The binder covered a largely hydrophobic surface of a bacterial sulphotransferase Stf0 domain-containing protein, spanning an exposed β-strand edge and the helices on either side. Nothing here was measured; every structure and outcome is a computed prediction.

Target sequence: MTEQEWNDFLFHDEFSIIHIIRKNKLRTIASLDIAFKTKQWSADKKSEILRNNKNTILDTSQLMQRLEKIENYEDLTRKRFQKRSYLEINYEDLVSMPSETFSRISSYLNIEDIDYKKTKLKKQNPESLQDLIVNYDEVAQLLKNTRFEDYLNS

Starting binder: MTEAERILEVLRPIAEQAGLRVVVFALSLDDDGDPASAIAAFDRNKAVIVPFPADPHELDEEPTRADLRAVLERR

The predicted pose of the binder on its target:
Amino acid sequence: MTEQEWNDFLFHDEFSIIHIIRKNKLRTIASLDIAFKTKQWSADKKSEILRNNKNTILDTSQLMQRLEKIENYEDLTRKRFQKRSYLEINYEDLVSMPSETFSRISSYLNIEDIDYKKTKLKKQNPESLQDLIVNYDEVAQLLKNTRFEDYLNS
Amino acid sequence: MTEAERILEVLRPIAEQAGLRVVVFALSLDDDGDPASAIAAFDRNKAVIVPFPADPHELDEEPTRADLRAVLERR
């Protein structure tokens, strides 16, 4: 595929772009780490018994870089699609306000409203950050007085 | 099943209703332990999850182009 063909494919009017983000990036990292643990235990088939341990220890030496990387990727996605049809929604709204959020999607796509009630989306990690993050106090100390401080208030 | 896979399954009926349009869902996924943008393209009755790199230089990589080409060829 040539560079021109690739660009034509990515920006073809036939594609409708919907970018789904999680508003709280700290919860994103915690959920990913918990999911990675669960994936490792799933290969053992005993992971379903152990999923009551929905928590993780975050590596604070990498945490600031991971938060910045998520923000940078989200910004790059916005820049990549800024000249075309684009809808950004967040996961929190999809879970907490499904009627309004699905209506935004249907309106954006110019289609009939969808009966989303048959699809049961549940918040995967509804616990407080203090329960999800074993070393919460260490994380809180790191993020205090940074632009990431607001993530501490789930 | 990952949280991203659950979200895509909830959104599948939307893509199917879009008809001839391919709906691309960019998710902030982490398939290798780092946050990354990903793309899923639905071809009517089938979901294909295609890693969509946020870095423009990664767009030139053949695995990404091959995956998206496969979505087009299923039409």
């Amino acid at each position: 595929m040539t560079e021109q063909e690739w660009n034509d494919f990515l920006f073809h009017d036939e594609f409708s772009i919907i970018h789904i983000i999680r508003k709280n990036k700290l919860r994103t990292i915690a959920s990913l780490d918990i999911a990675f643990k669960t994936k490792q235990w799933s290969a053992d088939k005993k992971s379903e018994i152990l999923r009551n341990n929905k928590n993780t220890i975050l590596d604070t030496s990498q945490l600031m870089q991971r938060l910045e990387k998520i923000e940078n990727y989200e910004d790059l996605t916005r820049k990549r699609f800024q000249k075309r049809s684009y809808l950004e929604i967040n996961y929190e709204d999809l879970v907490s306000m499904p009627s309004e959020t699905f209506s935004r999607i249907s309106s954006y796509l110019n289609i009939e409203d969808i009966d989303y009630k048959k699809t049961k989306l549940k918040k995967q990690n509804p616990e407080s950050l203090q329960d999800l993050i074993v070393n919460y106090d260490e994380v809180a100390q790191l993020l205090k007085n940074t632009r990431f401080e607001d993530y501490l208030n789930s | 099943m990952t949280e991203a896979e659950r979200i895509l399954e909830v959104l599948r009926p939307i893509a199917e209703q879009a008809g001839l349009r391919v709906v691309v869902f960019a998710l902030s996924l982490d398939d290798d332990g780092d946050p990354a943008s990903a793309i899923a393209a639905f071809d009517r009755n089938k979901a294909v999850i295609v890693p969509f790199p946020a870095d423009p230089h990664e767009l030139d990589e053949e695995p990404t182009r091959a995956d998206l080409r496969a979505v087009l060829e299923r039409r």

The binder's first strand paired with the target's strand at Ser16 to Ile20, while its first helix lay against the target's Tyr91, Phe102 and Ile105. This design was the initial reference. Swapped residues below are always the binder's, and the partners they touch are the target's.

The first trial combined Leu20Arg, at a loop residue that only grazed Glu14, with Ala41Met, at a second-strand position lacking a steady partner. The pair outperformed the reference in silico and replaced it. Arg20 hydrogen-bonded to Ser16 and the Leu109 backbone, and Met41 reached Phe15. Either longer side chain may have helped by bridging a gap.

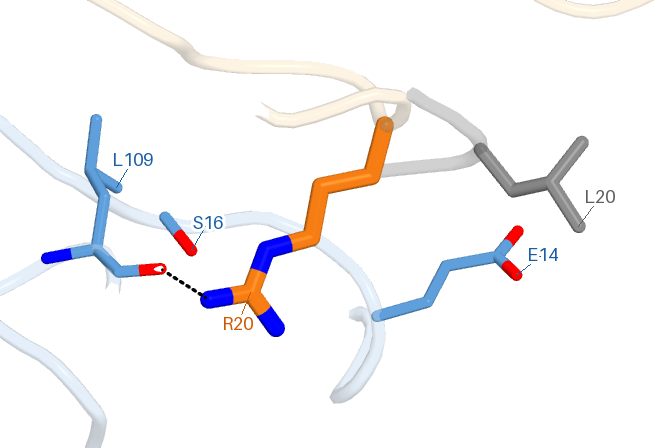
Leu20Arg near target Glu14, Ser16 and Leu109, with the old side chain gray, the new one orange and target residues blue. Only one of the repeated predictions is pictured each time, with dashes for its possible hydrogen bonds; the text counts only contacts that most of the models share.

Ile7Asp put a charge on the first helix, where isoleucine had rested against Ile20 and Tyr91. The result was level with the reference, which stayed. Asp7 formed a salt bridge with Arg22 but left Ile20, so the ion pair perhaps just repaid the lost packing.

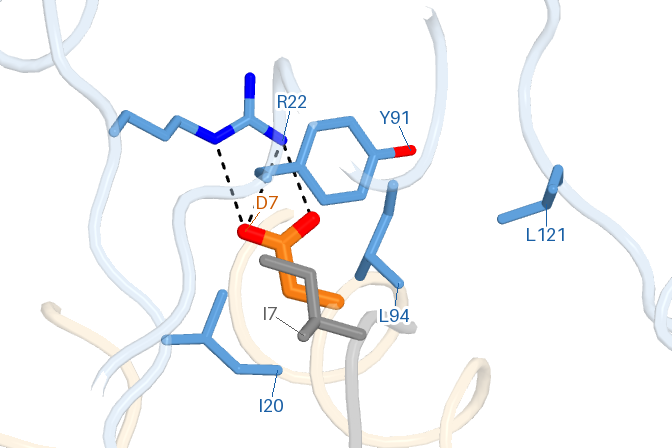
Ile7Asp with target Ile20, Arg22 and Tyr91.

Next came Val10Thr, Arg21Pro and Leu29Ile. Val10 had touched Phe102, Thr119 and Leu121; Arg21 had lain on Phe15 and paired with the Ser16 backbone; Leu29 had met Leu32 and Phe36. This variant outperformed in silico and became the reference. Those contacts all survived, and Thr10 added Leu94. Proline may have stiffened the entry to the strand, and β-branched isoleucine suits strands, but no swap was isolated.

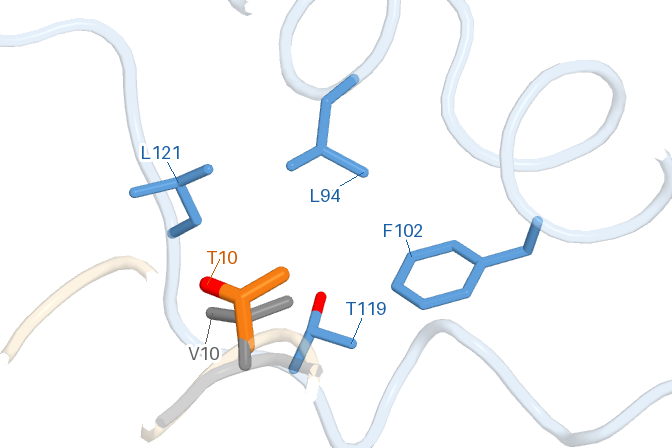
Val10Thr among target Leu94, Phe102, Thr119 and Leu121.

Ala26Lys, Ala54Val and Pro56Glu altered residues that had touched Ile20, Tyr73 and Arg80, respectively. Together they underperformed in silico. Lys26 kept Ile20, but Val54 had no steady partner and Glu56 met Thr2 instead, suggesting that the loop carrying both had slipped off the target helix.

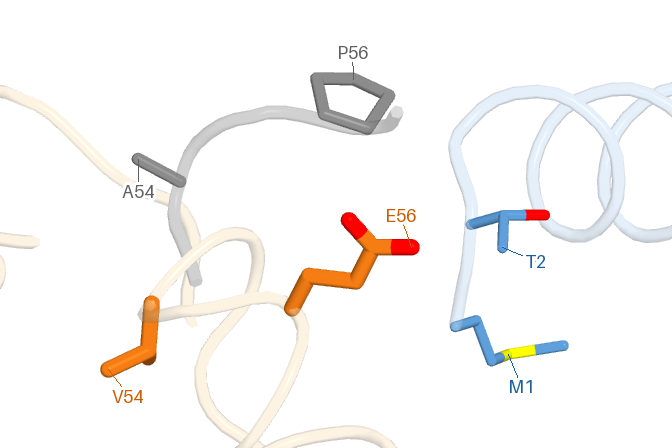
Pro56Glu and Ala54Val near target Met1 and Thr2, with the old binder laid onto the new pose.

In the trial of Pro13Thr, Ser28Thr and Arg69Lys, the first two residues had only brushed Ile114 and Leu32, while Arg69 had leaned on Met1. The variant underperformed by a wide margin in silico. Thr13 gained Thr119, Thr28 remained peripheral and Lys69 nearly let go of Met1. Such modest changes hardly explain the drop.

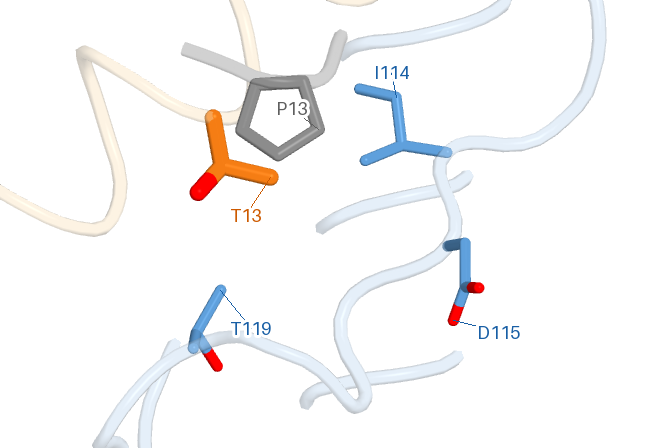
Pro13Thr beside target Ile114, Asp115 and Thr119.

Pro56Gly, tried alone, removed a ring that had sat against Arg80. It made no real difference in silico and was not kept. Glycine's backbone hydrogen-bonded to Arg80, so the ring seemed dispensable.

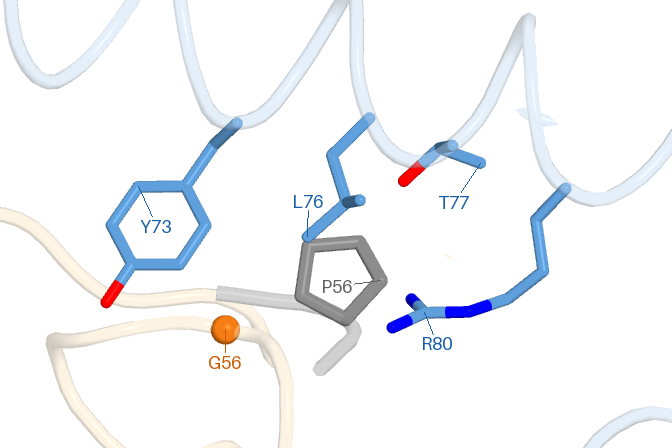
Pro56Gly near target Tyr73, Leu76 and Arg80.

Arg20Gln, Ala54Gly and Leu68Trp followed. Arg20 had engaged Asp13, Glu14 and Ser16, Ala54 had touched Tyr73, and Leu68 had lain against Trp6 and Phe9. The variant matched the reference in silico without displacing it. Gln20 hydrogen-bonded to Ser16 and the Leu109 backbone, Gly54 lost contact, and Trp68 kept leucine's partners. Hydrogen bonding, more than charge, seemed to be what position 20 supplied.

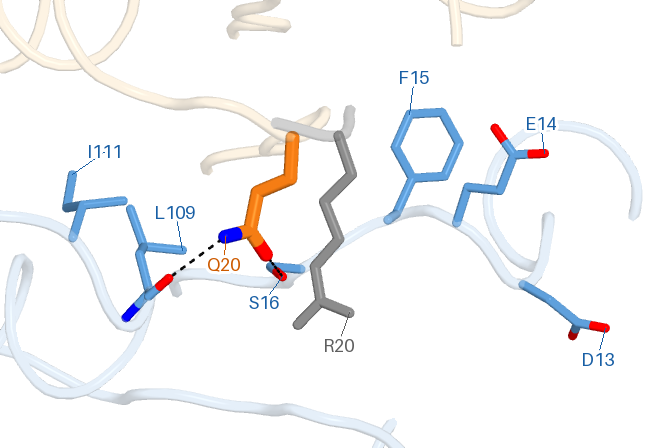
Arg20Gln with target Asp13, Glu14, Ser16 and Leu109.

Arg6Phe replaced a residue that had touched Leu121 and hydrogen-bonded to Gln124, while Ala54Val again altered the Tyr73 contact. In silico, the pair underperformed. Phe6 retained only Leu121, its ring unable to replace the hydrogen bond, and Val54 again found no partner; either loss could have mattered.

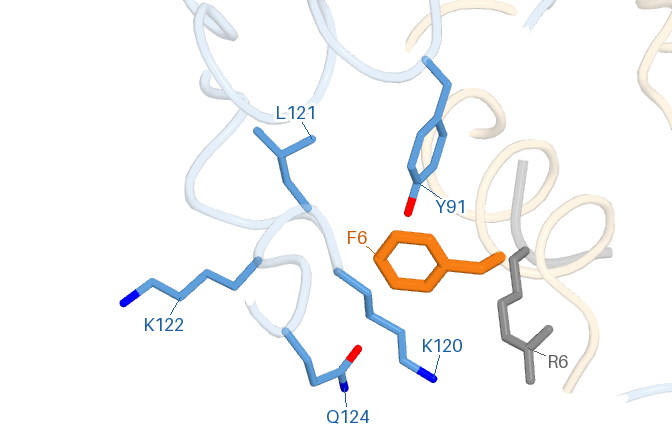
Arg6Phe near target Leu121 and Gln124.

Another trial coupled Arg20Leu, at the Ser16 contact, with Phe25Arg, whose ring had nestled among Ile17, His19, Thr77 and Phe81. It underperformed drastically in silico, and the binder could not be placed reliably. Leucine had been compatible with the starting pose, so a charge forced into that mostly nonpolar pocket was the likelier cause.

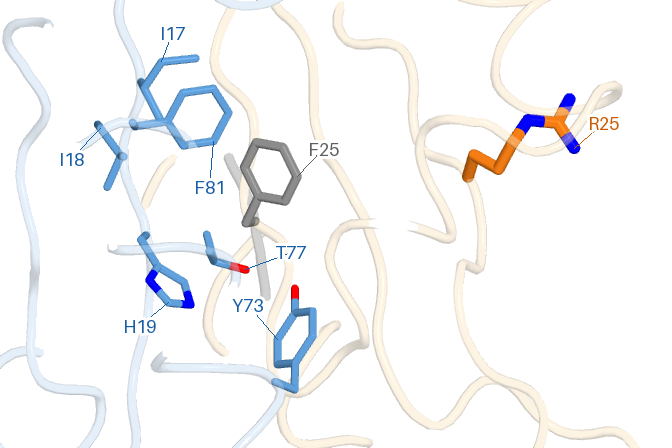
Phe25Arg among target Ile17, His19, Thr77 and Phe81, with the variant laid onto the earlier design's pose.

Arg6Ala, Ile29Leu and Asp34Pro changed three contacts: Arg6 with Leu121 and Gln124, Ile29 with Leu32 and Phe36, and the Asp34 salt bridge with Arg66. Heavy underperformance followed in silico. Ala6 scarcely reached Gln124, and the other two had no steady partners. Since leucine had packed well at 29 earlier, Pro34 may have distorted this end of the sheet.

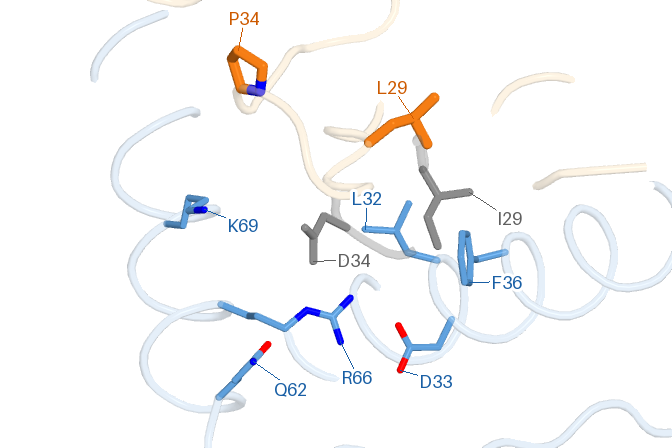
Ile29Leu and Asp34Pro near target Leu32, Phe36 and Arg66.

Leu11Phe enlarged a first-helix residue that had touched Phe102. This single swap outperformed the reference in silico and was carried forward. The ring reached Ile18, Ile20 and Ile105, apparently filling hydrophobic space between the target's strand and helix that leucine had left open.

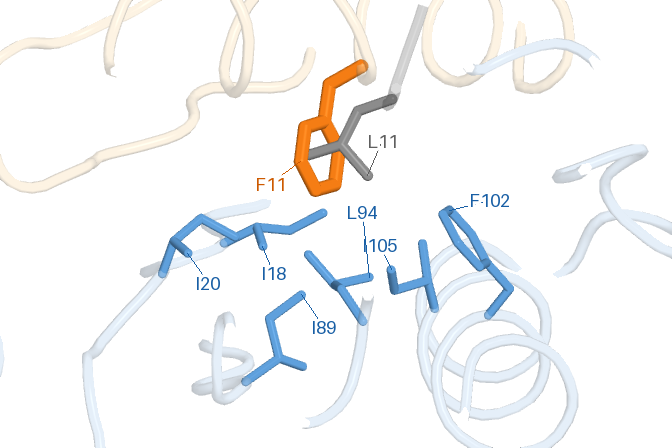
Leu11Phe among target Ile18, Ile20, Phe102 and Ile105.

Pro35Ile and Leu59Pro were then paired. Pro35 had touched Arg66 and Ile70, with a backbone hydrogen bond to Tyr73, and Leu59 had rested on Trp6. The outcome was a draw in silico, leaving the reference unchanged. Ile35 preserved the packing, and Pro59 gave up Trp6, a contact that appeared expendable.

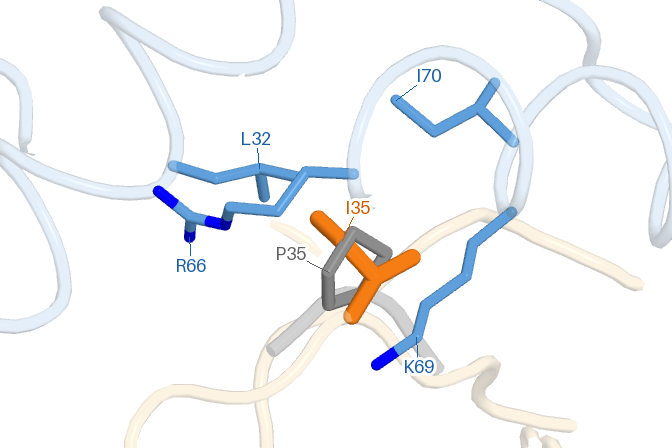
Pro35Ile with target Arg66, Lys69 and Ile70.

Arg6Gln, Val23Tyr and Ala66Glu came together. Arg6 had sat near the like-charged Lys122, Val23 had packed against Phe15 and Ile17, and Ala66 had no steady partner. The trio underperformed in silico. Gln6 hydrogen-bonded to Gln124 and the Lys122 backbone, Tyr23 kept Phe15 but lost Ile17, and Glu66 stayed unengaged. The pose shifted, perhaps because tyrosine lacked room in these surroundings.

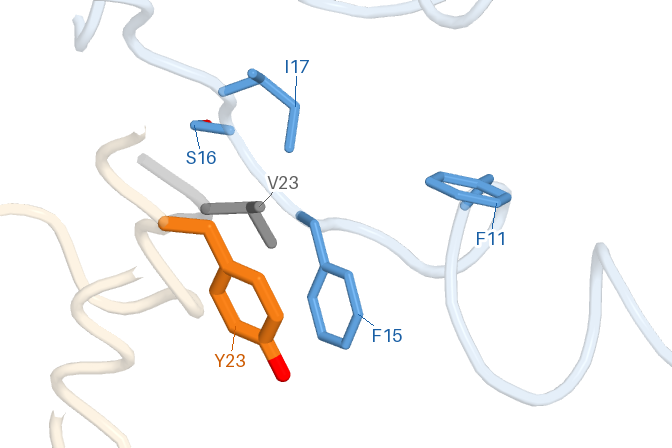
Val23Tyr near target Phe15, Ser16 and Ile17.

Phe25Ala removed the ring from the Ile17, His19, Thr77 and Phe81 pocket, while Pro35Ile revisited the Arg66 and Ile70 contact. This combination underperformed the reference in silico. Ala25 kept only its backbone pairing, and Ile35 met Lys69, Ile70 and Tyr73. Because Ile35 had been tolerated before, the emptied pocket was the more probable cost.

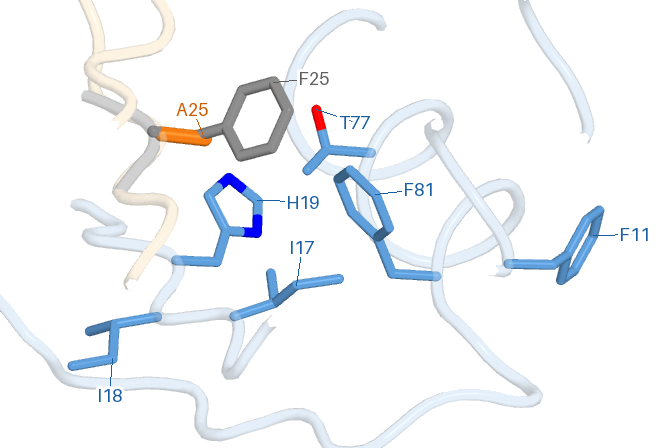
Phe25Ala with target Ile17, His19, Thr77 and Phe81.

Ile14Val shortened a side chain lying on Phe102 and Ile114, and Pro35Asn made the neighbour of Arg66 and Ile70 polar. In silico, the variant underperformed severely. Val14 held only Ile114 and Asn35 only Ile70, so thinner packing at two separate sites plausibly added up.

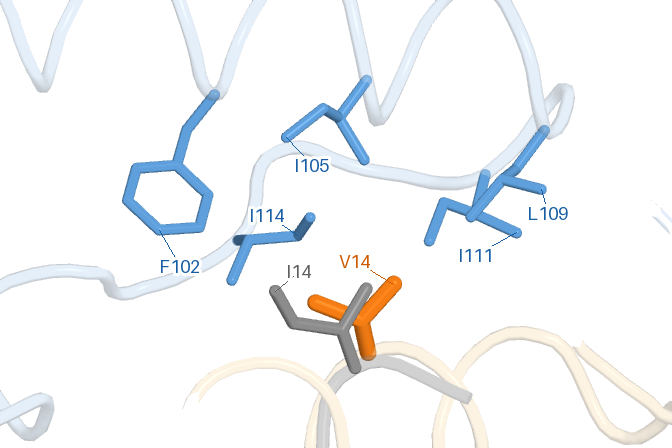
Ile14Val near target Phe102, Ile105 and Ile114.

Ile29Pro changed only the strand residue that had touched Leu32 and Phe36. It underperformed sharply in silico. Pro29 lost Phe36, and the nearby salt bridge from binder Asp34 to Arg66 disappeared. Proline lacks an amide hydrogen and restricts the backbone, so it probably bent the strand's end.

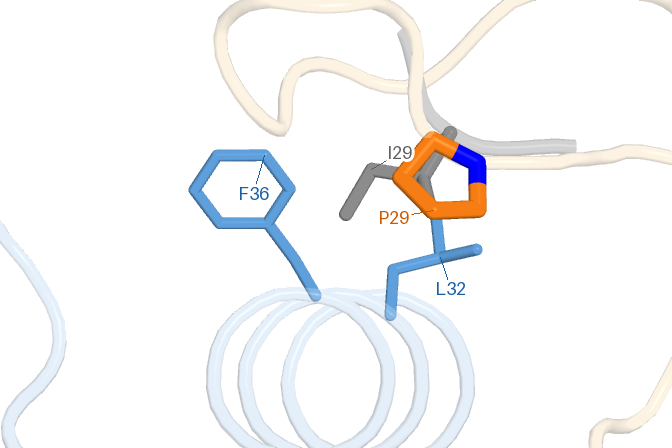
Ile29Pro with target Leu32 and Phe36.

Val23Tyr, Phe25Ala and Ala26Phe reworked the first strand, where Val23 had touched Phe15 and Ile17, Phe25 had filled the adjacent pocket, and Ala26 had met Ile20. The set outperformed in silico and became the reference. Tyr23 now packed against Phe9, Leu10 and Phe15 and hydrogen-bonded to the Phe9 backbone, while Ala25 touched His19 and Phe26 only skimmed Ile20. Positions 23 and 25 share a face of the strand, so shrinking one may have made room for the other. That would fit the earlier setbacks with each swap, though a contribution from Phe26 cannot be excluded.

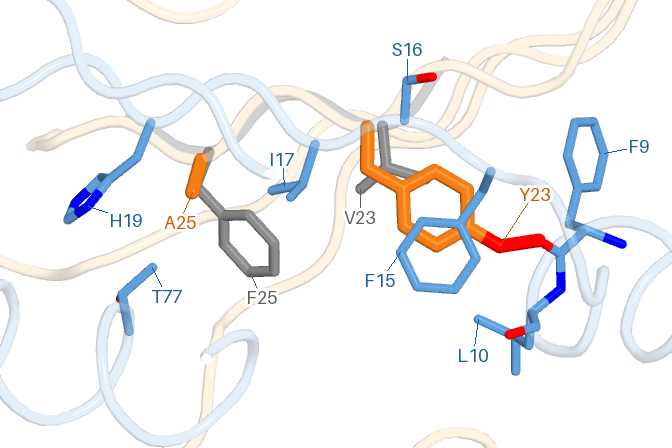
Phe25Ala and Val23Tyr with target Phe9, Leu10, Phe15 and His19.

Ile14Lys, Arg20Leu and Ala54Val were tried together. Ile14 had lain on Phe102 and Ile114, Arg20 had hydrogen-bonded to Ser16 and Leu109, and Ala54 had hovered near Tyr73 and Leu76. The variant underperformed greatly in silico, with no dependable placement on the target. Lysine in a hydrophobic patch was a plausible cause, compounded by losing arginine's hydrogen bonds.

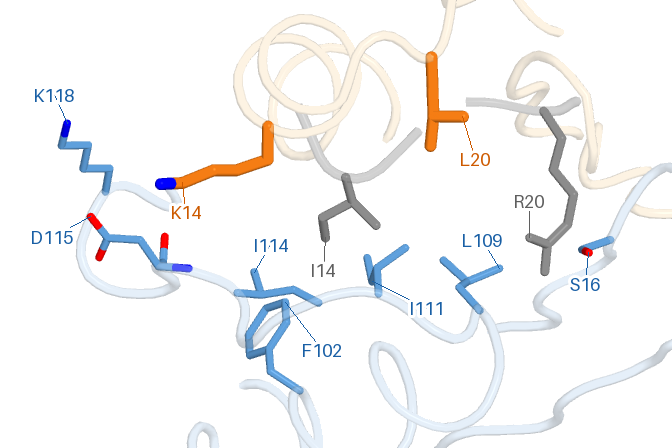
Ile14Lys and Arg20Leu near target Ser16, Phe102, Leu109 and Ile114, with the variant laid onto the earlier design's pose.

The best design therefore carried Val10Thr, Leu11Phe, Leu20Arg, Arg21Pro, Val23Tyr, Phe25Ala, Ala26Phe, Leu29Ile and Ala41Met. It far outperformed the start in silico, with a confidently predicted interface.

Final binder: MTEAERILETFRPIAEQAGRPVYVAFLSIDDDGDPASAIAMFDRNKAVIVPFPADPHELDEEPTRADLRAVLERR

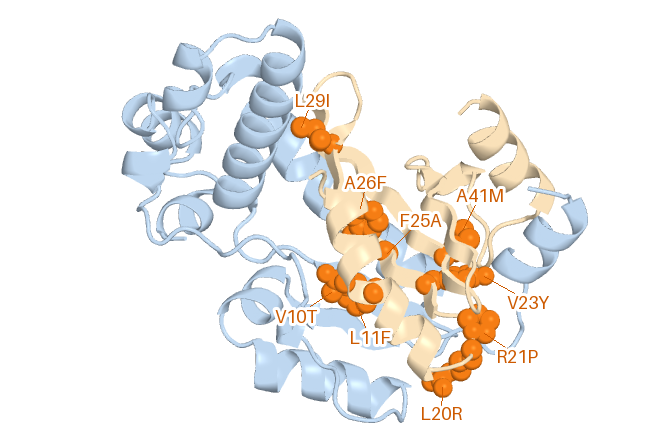
The final complex, with the target pale blue, the binder pale orange and side chains that differ from the start as orange spheres.

For this target, the predictions favored a binder strand paired with target Ser16 to Ile20 and flanked by hydrophobic packing. On the binder's first helix, that meant phenylalanine at 11 against target Ile18, Ile20 and Ile105, supported by threonine at 10 and isoleucine at 14 against target Phe102. Binder position 20 suited a long hydrogen-bonding side chain, and the strand suited one large aromatic between positions 23 and 25, best as Tyr23 with Ala25 and Phe26. Binder Ile29, Asp34 and Pro35 held the far end against target Leu32, Phe36, Arg66 and Ile70, while binder Met41 covered target Phe9 and Leu10.

The clearest thing to avoid was proline at binder position 29. The predictions also argued against positive charge at 14 or 25, proline at 34, valine at 54, and emptying the pocket at 25 without compensation, although those lessons came from combined swaps.